This site on an actinomycete cyclase poses a problem of mixed chemistry. A helix and neighboring loops present nonpolar side chains interspersed with arginine and lysine, so a binder must cover a greasy surface while accommodating positive charge.

Target sequence: MTSVERTGVIDAPRDLVWAALAEFEAISAWAPDVDHSCLMTTQPDGVGATRRIQTARATIVETVTTWDPPGTLAYRITGLPPVLRDVTNTWRLTPSGDSTTVSLVTSIDAGPRPPQQLIARLAAKRFAAASERMIDGLARHLATTNGVAS

Starting minibinder sequence: GLELLIVGDIDLEDKEAFAAIFGGDVPVLREVRVKEDYDLDDIIKDLEKEYEDVDAMPYEEGIVLIAIETDEDLEEALEKIDKILEKYKAPEQ

A model of the two together, with the target as the first chain:
């Protein structure tokens, strides 16, 4: 199991950050690498809610595994190379005054052997860069929405 | 040498499977027999002069497994890796 974490401080209350994440099908509105997104399930939220994501290079499917408002959202990522046996993202939101500390952890299981570990570590670097862009995109999205909504 | 040891069930020849994550690059894995008292961080730093994404780890006694990402063909990449790492290599048996 290889994991990587990226963190950021978003200048919005935790409930607003959660609301943006909780609109599960709308990730393309704020995540810069996502060209299109939609639900694949009739349920729009909660454990088992599933979205399809189109990036420049791939179609990705994400299924919610943890739904603990307003603090934790986790999902399994599929549509990736089979050597990556299990890939998950976990968002954790912690209040920080009037702002929110956001943590995004990507966990990758490719197997225990040295070649598998190295591939997982290389993939983790790519996921970490994407996570950083997602946190920045979320912050920009909420800065625009928060300013307008007031 | 020219050997790519495939340990276990990994099929590293599946370039399409990796392109989705790594873009136009693919990972290349290379075993290198190294001198006693090698420094893994020095190996990584030397590879980083030519490659942006590099990793390495001990594999077996006297052997280090190297990973780089590249859009070069396999033979070209292996030749560059071998040249960069020449000073770290133990004599071949």
């Amino acid at each position: 199991m290889t994991s990587v974490e990226r963190t950021g401080v978003i200048d919005a209350p935790r409930d607003l950050v959660w609301a943006a994440l909780a609109e599960f099908e709308a990730i393309s509105a704020w995540a810069p690498d996502v060209d299109h997104s939609c639900l694949m399930t009739t349920q729009p939220d909660g454990v088992g809610a599933t979205r399809r994501i189109q990036t420049a290079r791939a179609t990705i499917v994400e299924t919610v595994t943890t739904w603990d408002p307003p603090g934790t959202l986790a999902y399994r990522i599929t549509g990736l190379p089979p050597v990556l046996r299990d890939v998950t993202n976990t968002w954790r939101l912690t209040p920080s005054g009037d702002s929110t500390t956001v943590s995004l952890v990507t966990s990758i299981d490719a197997g225990p052997r040295p070649p598998q570990q190295l591939i997982a570590r290389l993939a983790a670097k790519r996921f970490a860069a994407a996570s950083e862009r997602m946190i920045d995109g979320l912050a920009r999205h909420l800065a625009t929405t928060n300013g307008v909504a007031s | 040498g020219l050997e790519l040891l495939i340990v276990g069930d990994i099929d590293l020849e599946d370039k399409e499977a990796f392109a989705a994550i790594f873009g136009g690059d693919v990972p290349v894995l290379r075993e290198v027999r190294v001198k006693e008292d090698y420094d893994l961080d020095d190996i990584i730093k030397d590879l980083e002069k030519e490659y942006e994404d590099v990793d390495a780890m001990p594999y077996e006694e006297g052997i280090v497994l190297i990973a780089i990402e590249t859009d070069e063909d396999l033979e070209e990449a292996l030749e560059k890796i071998d040249k960069i790492l020449e000073k770290y290599k133990a004599p071949e048996q």

In the starting model, the binder's first helix lay against the target's Leu80, Pro81, Val83 and Ala123, while its strands covered the target helix around Leu118. All structures were computed, as was every verdict on whether a change helped or hurt binding; nothing was measured. Each candidate was built on the best design so far, the incumbent, and compared with it.

## Candidate 1

The binder's phenylalanine 18 was changed to leucine, glycine 23 to tryptophan and proline 27 to glutamine. Phe18 had contacted the target's Val83, while the other two only grazed target Arg57 and Leu122, respectively. The candidate ranked far worse. Trp23 reached target Arg57, Arg126 and Phe127, but the binder shifted and Leu18 had no stable partner. The added bulk may have displaced the binder's helix.

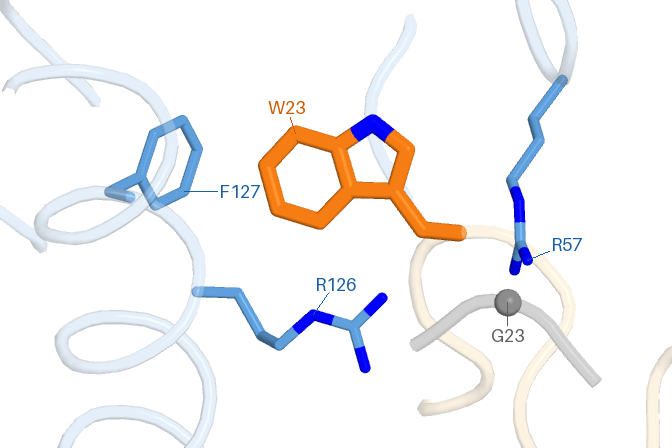
Glycine 23 to tryptophan near target Arg57, Arg126 and Phe127, with the old side chain gray, the new one orange and target residues blue. The close-ups each come from a single predicted structure, whose polar contacts are dashed; the text goes by what most predictions agree on, which may be fewer bonds.

## Candidate 2

Alanine 20, at the fringe of target Arg57 and Ala58, became methionine, and glutamate 69, salt-bridged to target Arg126, became aspartate. Predicted affinity fell. Met20 rested on target Ala58 and Asp69 kept the bridge, but the binder's Asp25 lost its own bridge to Arg126, a possible cause.

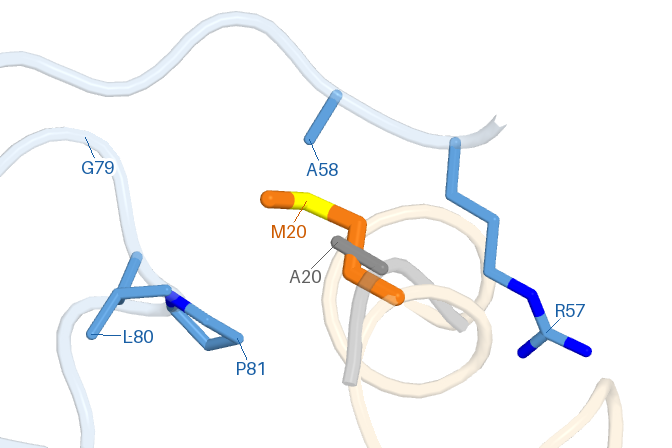
Alanine 20 to methionine beside target Arg57 and Ala58.

## Candidate 3

Isoleucine 21 was changed to phenylalanine, aspartate 53 to threonine and methionine 57 to alanine. On the target, Ile21 had touched Leu80, Pro81, Leu84, Ala123 and Arg126; Asp53 had paired with Arg126; and Met57 had covered Pro114, Gln117 and Leu118.

The changes were predicted to stabilize the complex, and this candidate became the incumbent. Phe21 settled against target Ala58, Ile60, Leu80 and Pro81, while Thr53 and Ala57 made little contact. The binder's Phe18 gained target Ala123, and its Phe22 gained Leu84. Better nonpolar packing plausibly outweighed the lost salt bridges from Asp53 and Asp25, although no change was tested alone.

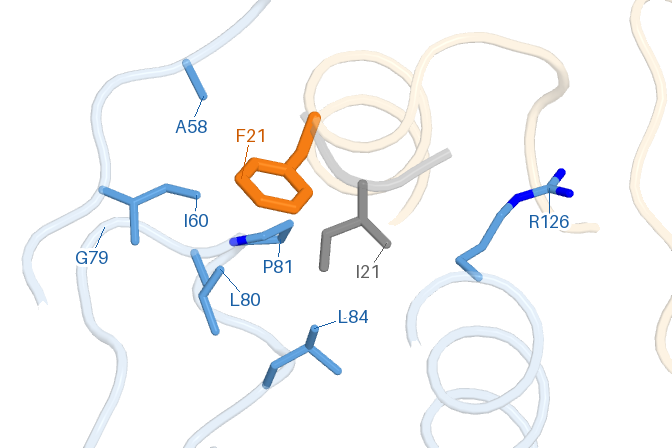
Isoleucine 21 to phenylalanine among target Ala58, Ile60, Leu80 and Pro81.

## Candidate 4

On the binder's strands, aspartate 55 became glutamate and leucine 65 became valine. Asp55 had touched target Leu118 and paired with Arg121; Leu65 had lain on target Pro115 and Leu118.

This pair came out ahead in the prediction and was carried forward in the new incumbent. Glu55 bridged both Arg121 and Lys125 of the target, probably because its extra methylene extended the carboxylate's reach. Val65 added target Pro114, and the binder's Tyr59 gained a hydrogen bond to target Arg113. Either change, or both, could have been responsible.

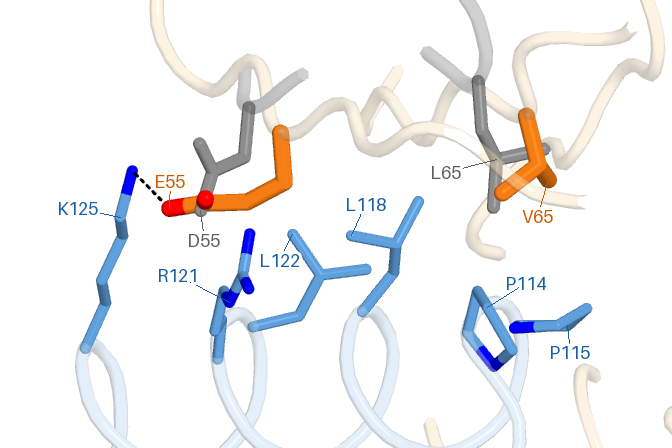
Aspartate 55 to glutamate and leucine 65 to valine, with target Pro114, Pro115, Leu118, Arg121 and Lys125.

## Candidate 5

Phenylalanine 18 was changed to leucine, isoleucine 66 to tyrosine and glutamate 69 to aspartate. Phe18 now lay along target Ile119, Leu122, Ala123 and Arg126, Ile66 only brushed Leu118, and Glu69 touched Leu122 and paired with Arg126. Predicted affinity fell sharply. Contacts at positions 66 and 69 were preserved, but Leu18 moved to target Pro81 and Val83, and the binder's Phe22 lost Leu84 and Phe127. The ring at 18 may have held this cluster in place.

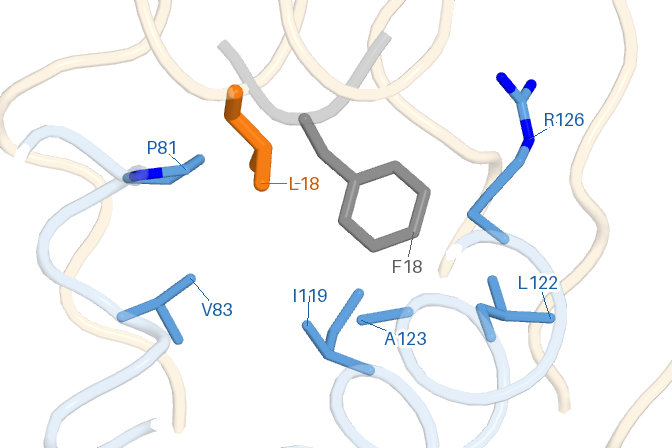
Phenylalanine 18 to leucine, with target Pro81, Val83, Ile119, Leu122, Ala123 and Arg126.

## Candidate 6

Isoleucine 10 became glutamate, phenylalanine 22 leucine and glutamate 69 lysine. Ile10 had covered target Pro115, Gln116 and Ile119, and Glu69 had paired with Arg126. Phe22 had contacted target Leu84, Ala123, Arg126 and Phe127, with a backbone hydrogen bond to Arg126. The candidate ranked far worse and could not be placed reliably. Charge on a nonpolar patch, a lost ring and a lysine facing arginine were all plausible causes.

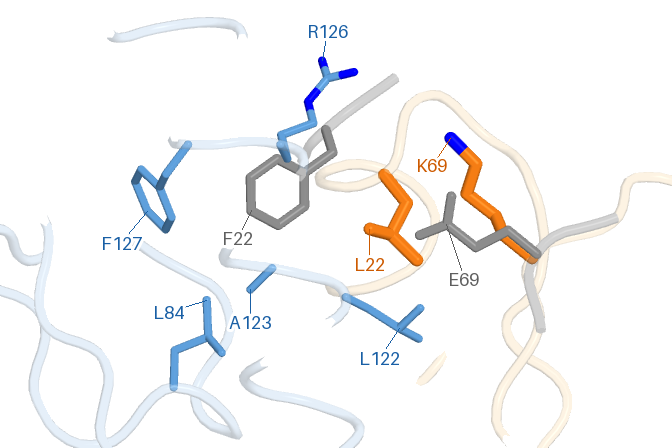
Phenylalanine 22 to leucine and glutamate 69 to lysine around target Leu122, Arg126 and Phe127.

## Candidate 7

Aspartate 9 was changed to serine, phenylalanine 21 to tyrosine and alanine 67 to phenylalanine. Asp9 had paired with target Arg113, Phe21 had occupied the patch around Ile60 and Leu80, and Ala67 had faced Leu118 and Leu122. The set was predicted to destabilize the complex greatly, and no dependable binding mode emerged. Besides the lost charge, the hydroxyl at 21 or the bulk at 67 may have fitted poorly.

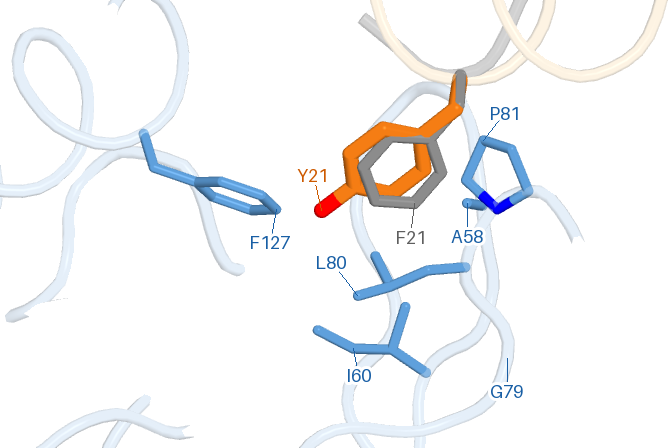
Phenylalanine 21 to tyrosine near target Ala58, Ile60, Leu80 and Pro81.

## Candidate 8

Phenylalanine 18 became lysine, phenylalanine 22 valine and glutamate 69 aspartate. All three had contacted target Arg126, and both rings had lain on Ala123. The candidate came out far behind in the prediction, with its position uncertain. Removing both rings probably stripped away much of the nonpolar contact.

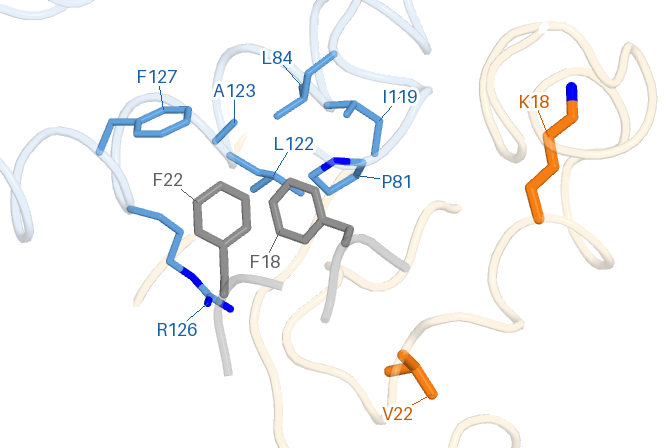
Phenylalanine 18 to lysine and phenylalanine 22 to valine, laid onto the incumbent's pose near target Ala123, Arg126 and Phe127.

## Candidate 9

Aspartate 9, the partner of target Arg113, was changed to glutamate, phenylalanine 21 to tyrosine and alanine 67 to glutamate. The latter two had touched the target's Leu80 patch and its Leu118 and Leu122, respectively. These changes were predicted to diminish binding severely, and left the placement unresolved. Keeping an acid at 9 did not rescue the combination. As in candidate 7, suspicion fell on Tyr21 and the larger residue at 67, whose effects could not be separated.

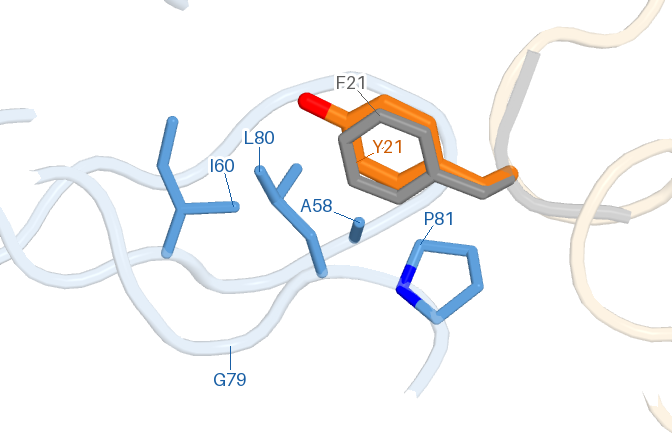
Phenylalanine 21 to tyrosine, with target Ile60, Gly79, Leu80 and Pro81.

## Candidate 10

Phenylalanine 18, on the target helix from Ile119 to Arg126, became tyrosine, and glycine 23, which skimmed target Arg57 and Arg126, became alanine. The design ranked much worse. Ala23 met target Arg57, but Tyr18 left the helix for Val83, and the binder's Tyr59 lost its hydrogen bond. Aromaticity alone seemed insufficient at 18, although losing the flexible glycine may also have mattered.

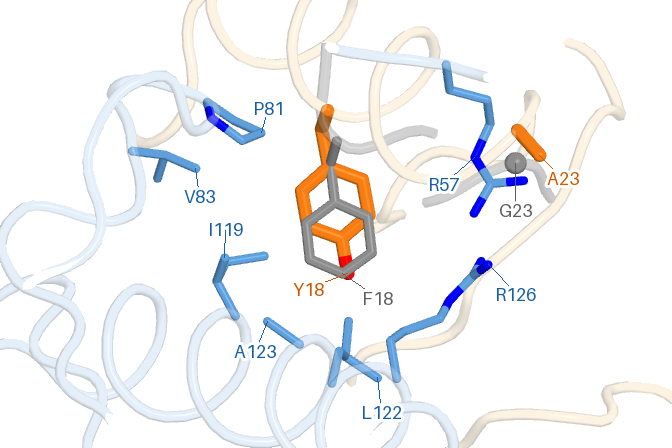
Phenylalanine 18 to tyrosine and glycine 23 to alanine, with target Arg57, Val83, Ile119 and Ala123.

## Candidate 11

Glycine 8 was changed to lysine and alanine 20 to glutamate. Both had been marginal, the former near target Arg113, Pro115 and Gln116, the latter near Arg57. Predicted affinity was essentially unchanged, and the incumbent was kept. Lys8 found no lasting partner and Glu20 only grazed Arg57, suggesting that both charges stayed largely in solvent.

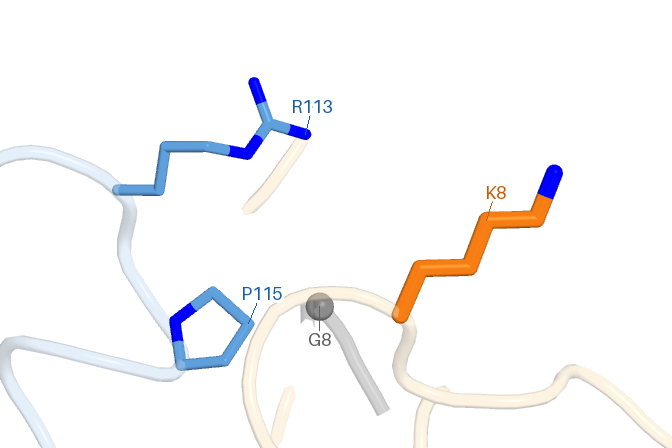
Glycine 8 to lysine near target Arg113 and Pro115.

## Candidate 12

Isoleucine 10 became valine, phenylalanine 18 leucine and glutamate 55 aspartate. Ile10 and Phe18 had both touched target Ile119, and Glu55 had bridged Arg121 and Lys125. The candidate came out behind in the prediction. Val10 lost target Ile119, Leu18 moved to Pro81, and Asp55 kept Arg121 but lost Lys125. Each smaller side chain gave up contacts, so the cost may have been shared.

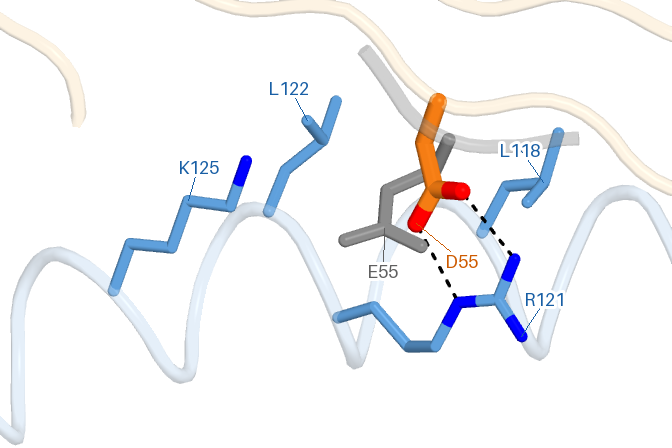
Glutamate 55 to aspartate beside target Leu118, Arg121 and Lys125.

## Candidate 13

Alanine 17, in faint contact with target Pro81, was changed to glycine, and glutamate 55, paired with target Arg121 and Lys125, to arginine. Predicted affinity dropped steeply, and the model offered no trustworthy arrangement. Repulsion at 55 was a likely reason, though glycine could also have loosened the binder's helix.

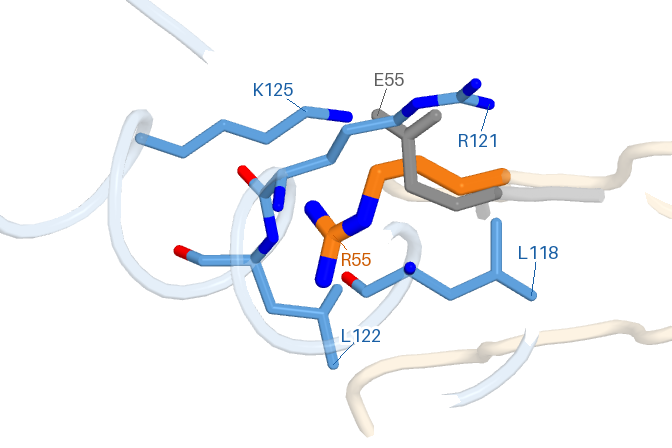
Glutamate 55 to arginine, laid onto the incumbent's pose near target Arg121 and Lys125.

## Candidate 14

Phenylalanine 22, set among target Leu84, Ala123 and Phe127, became glutamine, and glutamate 69, the partner of target Arg126, became histidine. The pair was predicted to destabilize the complex markedly, with no credible docking. An amide presumably covered the nonpolar patch poorly, and histidine lacked the negative charge for a salt bridge.

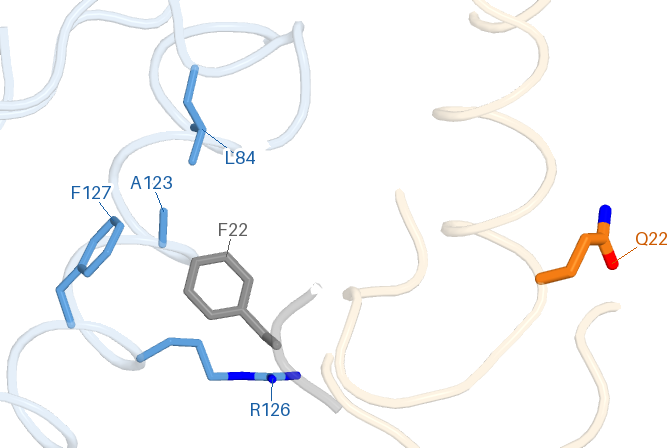
Phenylalanine 22 to glutamine, superposed on the incumbent's pose with target Leu84, Ala123, Arg126 and Phe127.

## Candidate 15

Phenylalanine 22 was changed to lysine and glycine 24 to aspartate. The ring had touched target Leu84, Ala123, Arg126 and Phe127, whereas the glycine only brushed Arg126. This candidate ranked far worse and lacked a well-defined pose. Glu69 was retained this time, which strengthened the inference that losing Phe22 was costly, although Asp24 may have contributed.

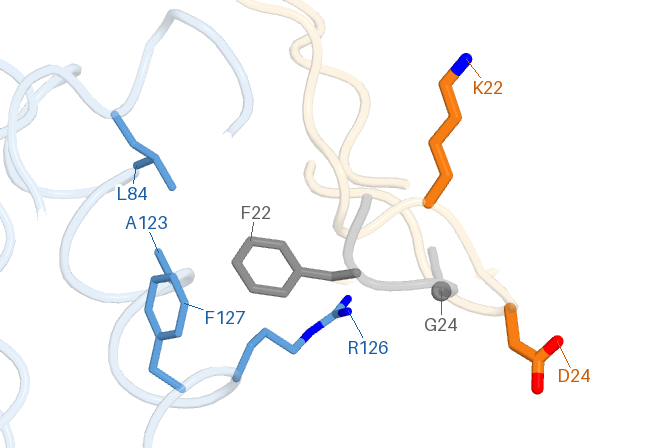
Phenylalanine 22 to lysine and glycine 24 to aspartate, laid onto the incumbent's pose near target Leu84, Arg126 and Phe127.

## Candidate 16

Phenylalanine 18 became valine and glutamate 55 became lysine. The former had lain along target Ile119, Leu122, Ala123 and Arg126, and the latter had bridged Arg121 and Lys125. The changes were predicted to diminish binding greatly, and the binder's location was indeterminate. Lost packing and charge repulsion probably both contributed.

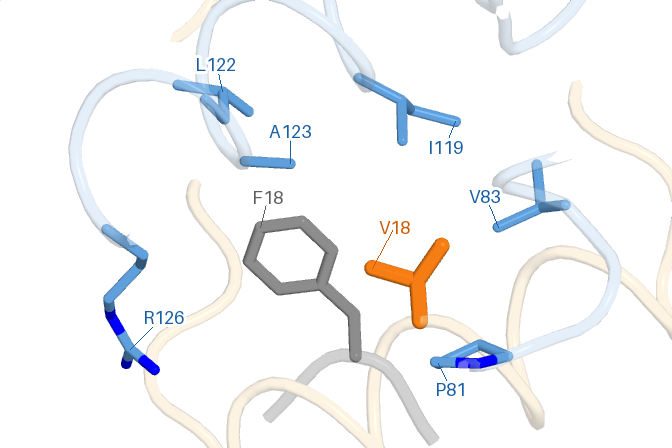
Phenylalanine 18 to valine near target Ile119, Leu122, Ala123 and Arg126.

## What the predictions favored

The best design was candidate 4, which ranked far better than the start and had a confidently modelled interface. It carried isoleucine 21 to phenylalanine, aspartate 53 to threonine, aspartate 55 to glutamate, methionine 57 to alanine and leucine 65 to valine.

Final sequence: GLELLIVGDIDLEDKEAFAAFFGGDVPVLREVRVKEDYDLDDIIKDLEKEYETVEAAPYEEGIVVIAIETDEDLEEALEKIDKILEKYKAPEQ

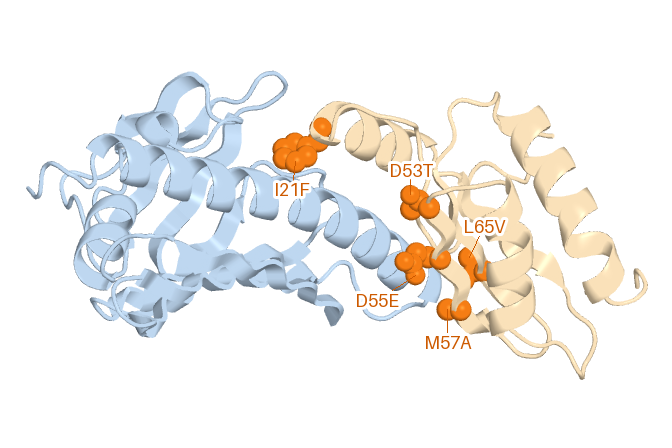
The final complex, with the target pale blue, the binder pale orange and side chains that differ from the start as orange spheres.

Because changes always came in groups, the preferences at single positions remained inferences. The predictions favored three phenylalanines on the binder's first helix: Phe18 along the target helix, Phe21 against target Ile60 and Leu80, and Phe22 against target Leu84 and Phe127. The binder's Ile10, Leu29, Val65 and Ala67 supplied aliphatic cover from target Pro114 to Leu122. Acids met the target's positive charges, with Asp9 at Arg113, Glu69 at Arg126, and Glu55 long enough to reach both Arg121 and Lys125.

Binder positions 8 and 20 tolerated charge without predicted gain. The predictions argued against replacing any of the three phenylalanines, even with tyrosine at 18 or 21, enlarging Ala67 or Gly23, shortening the glutamates at 55 and 69, or putting positive charge in their place.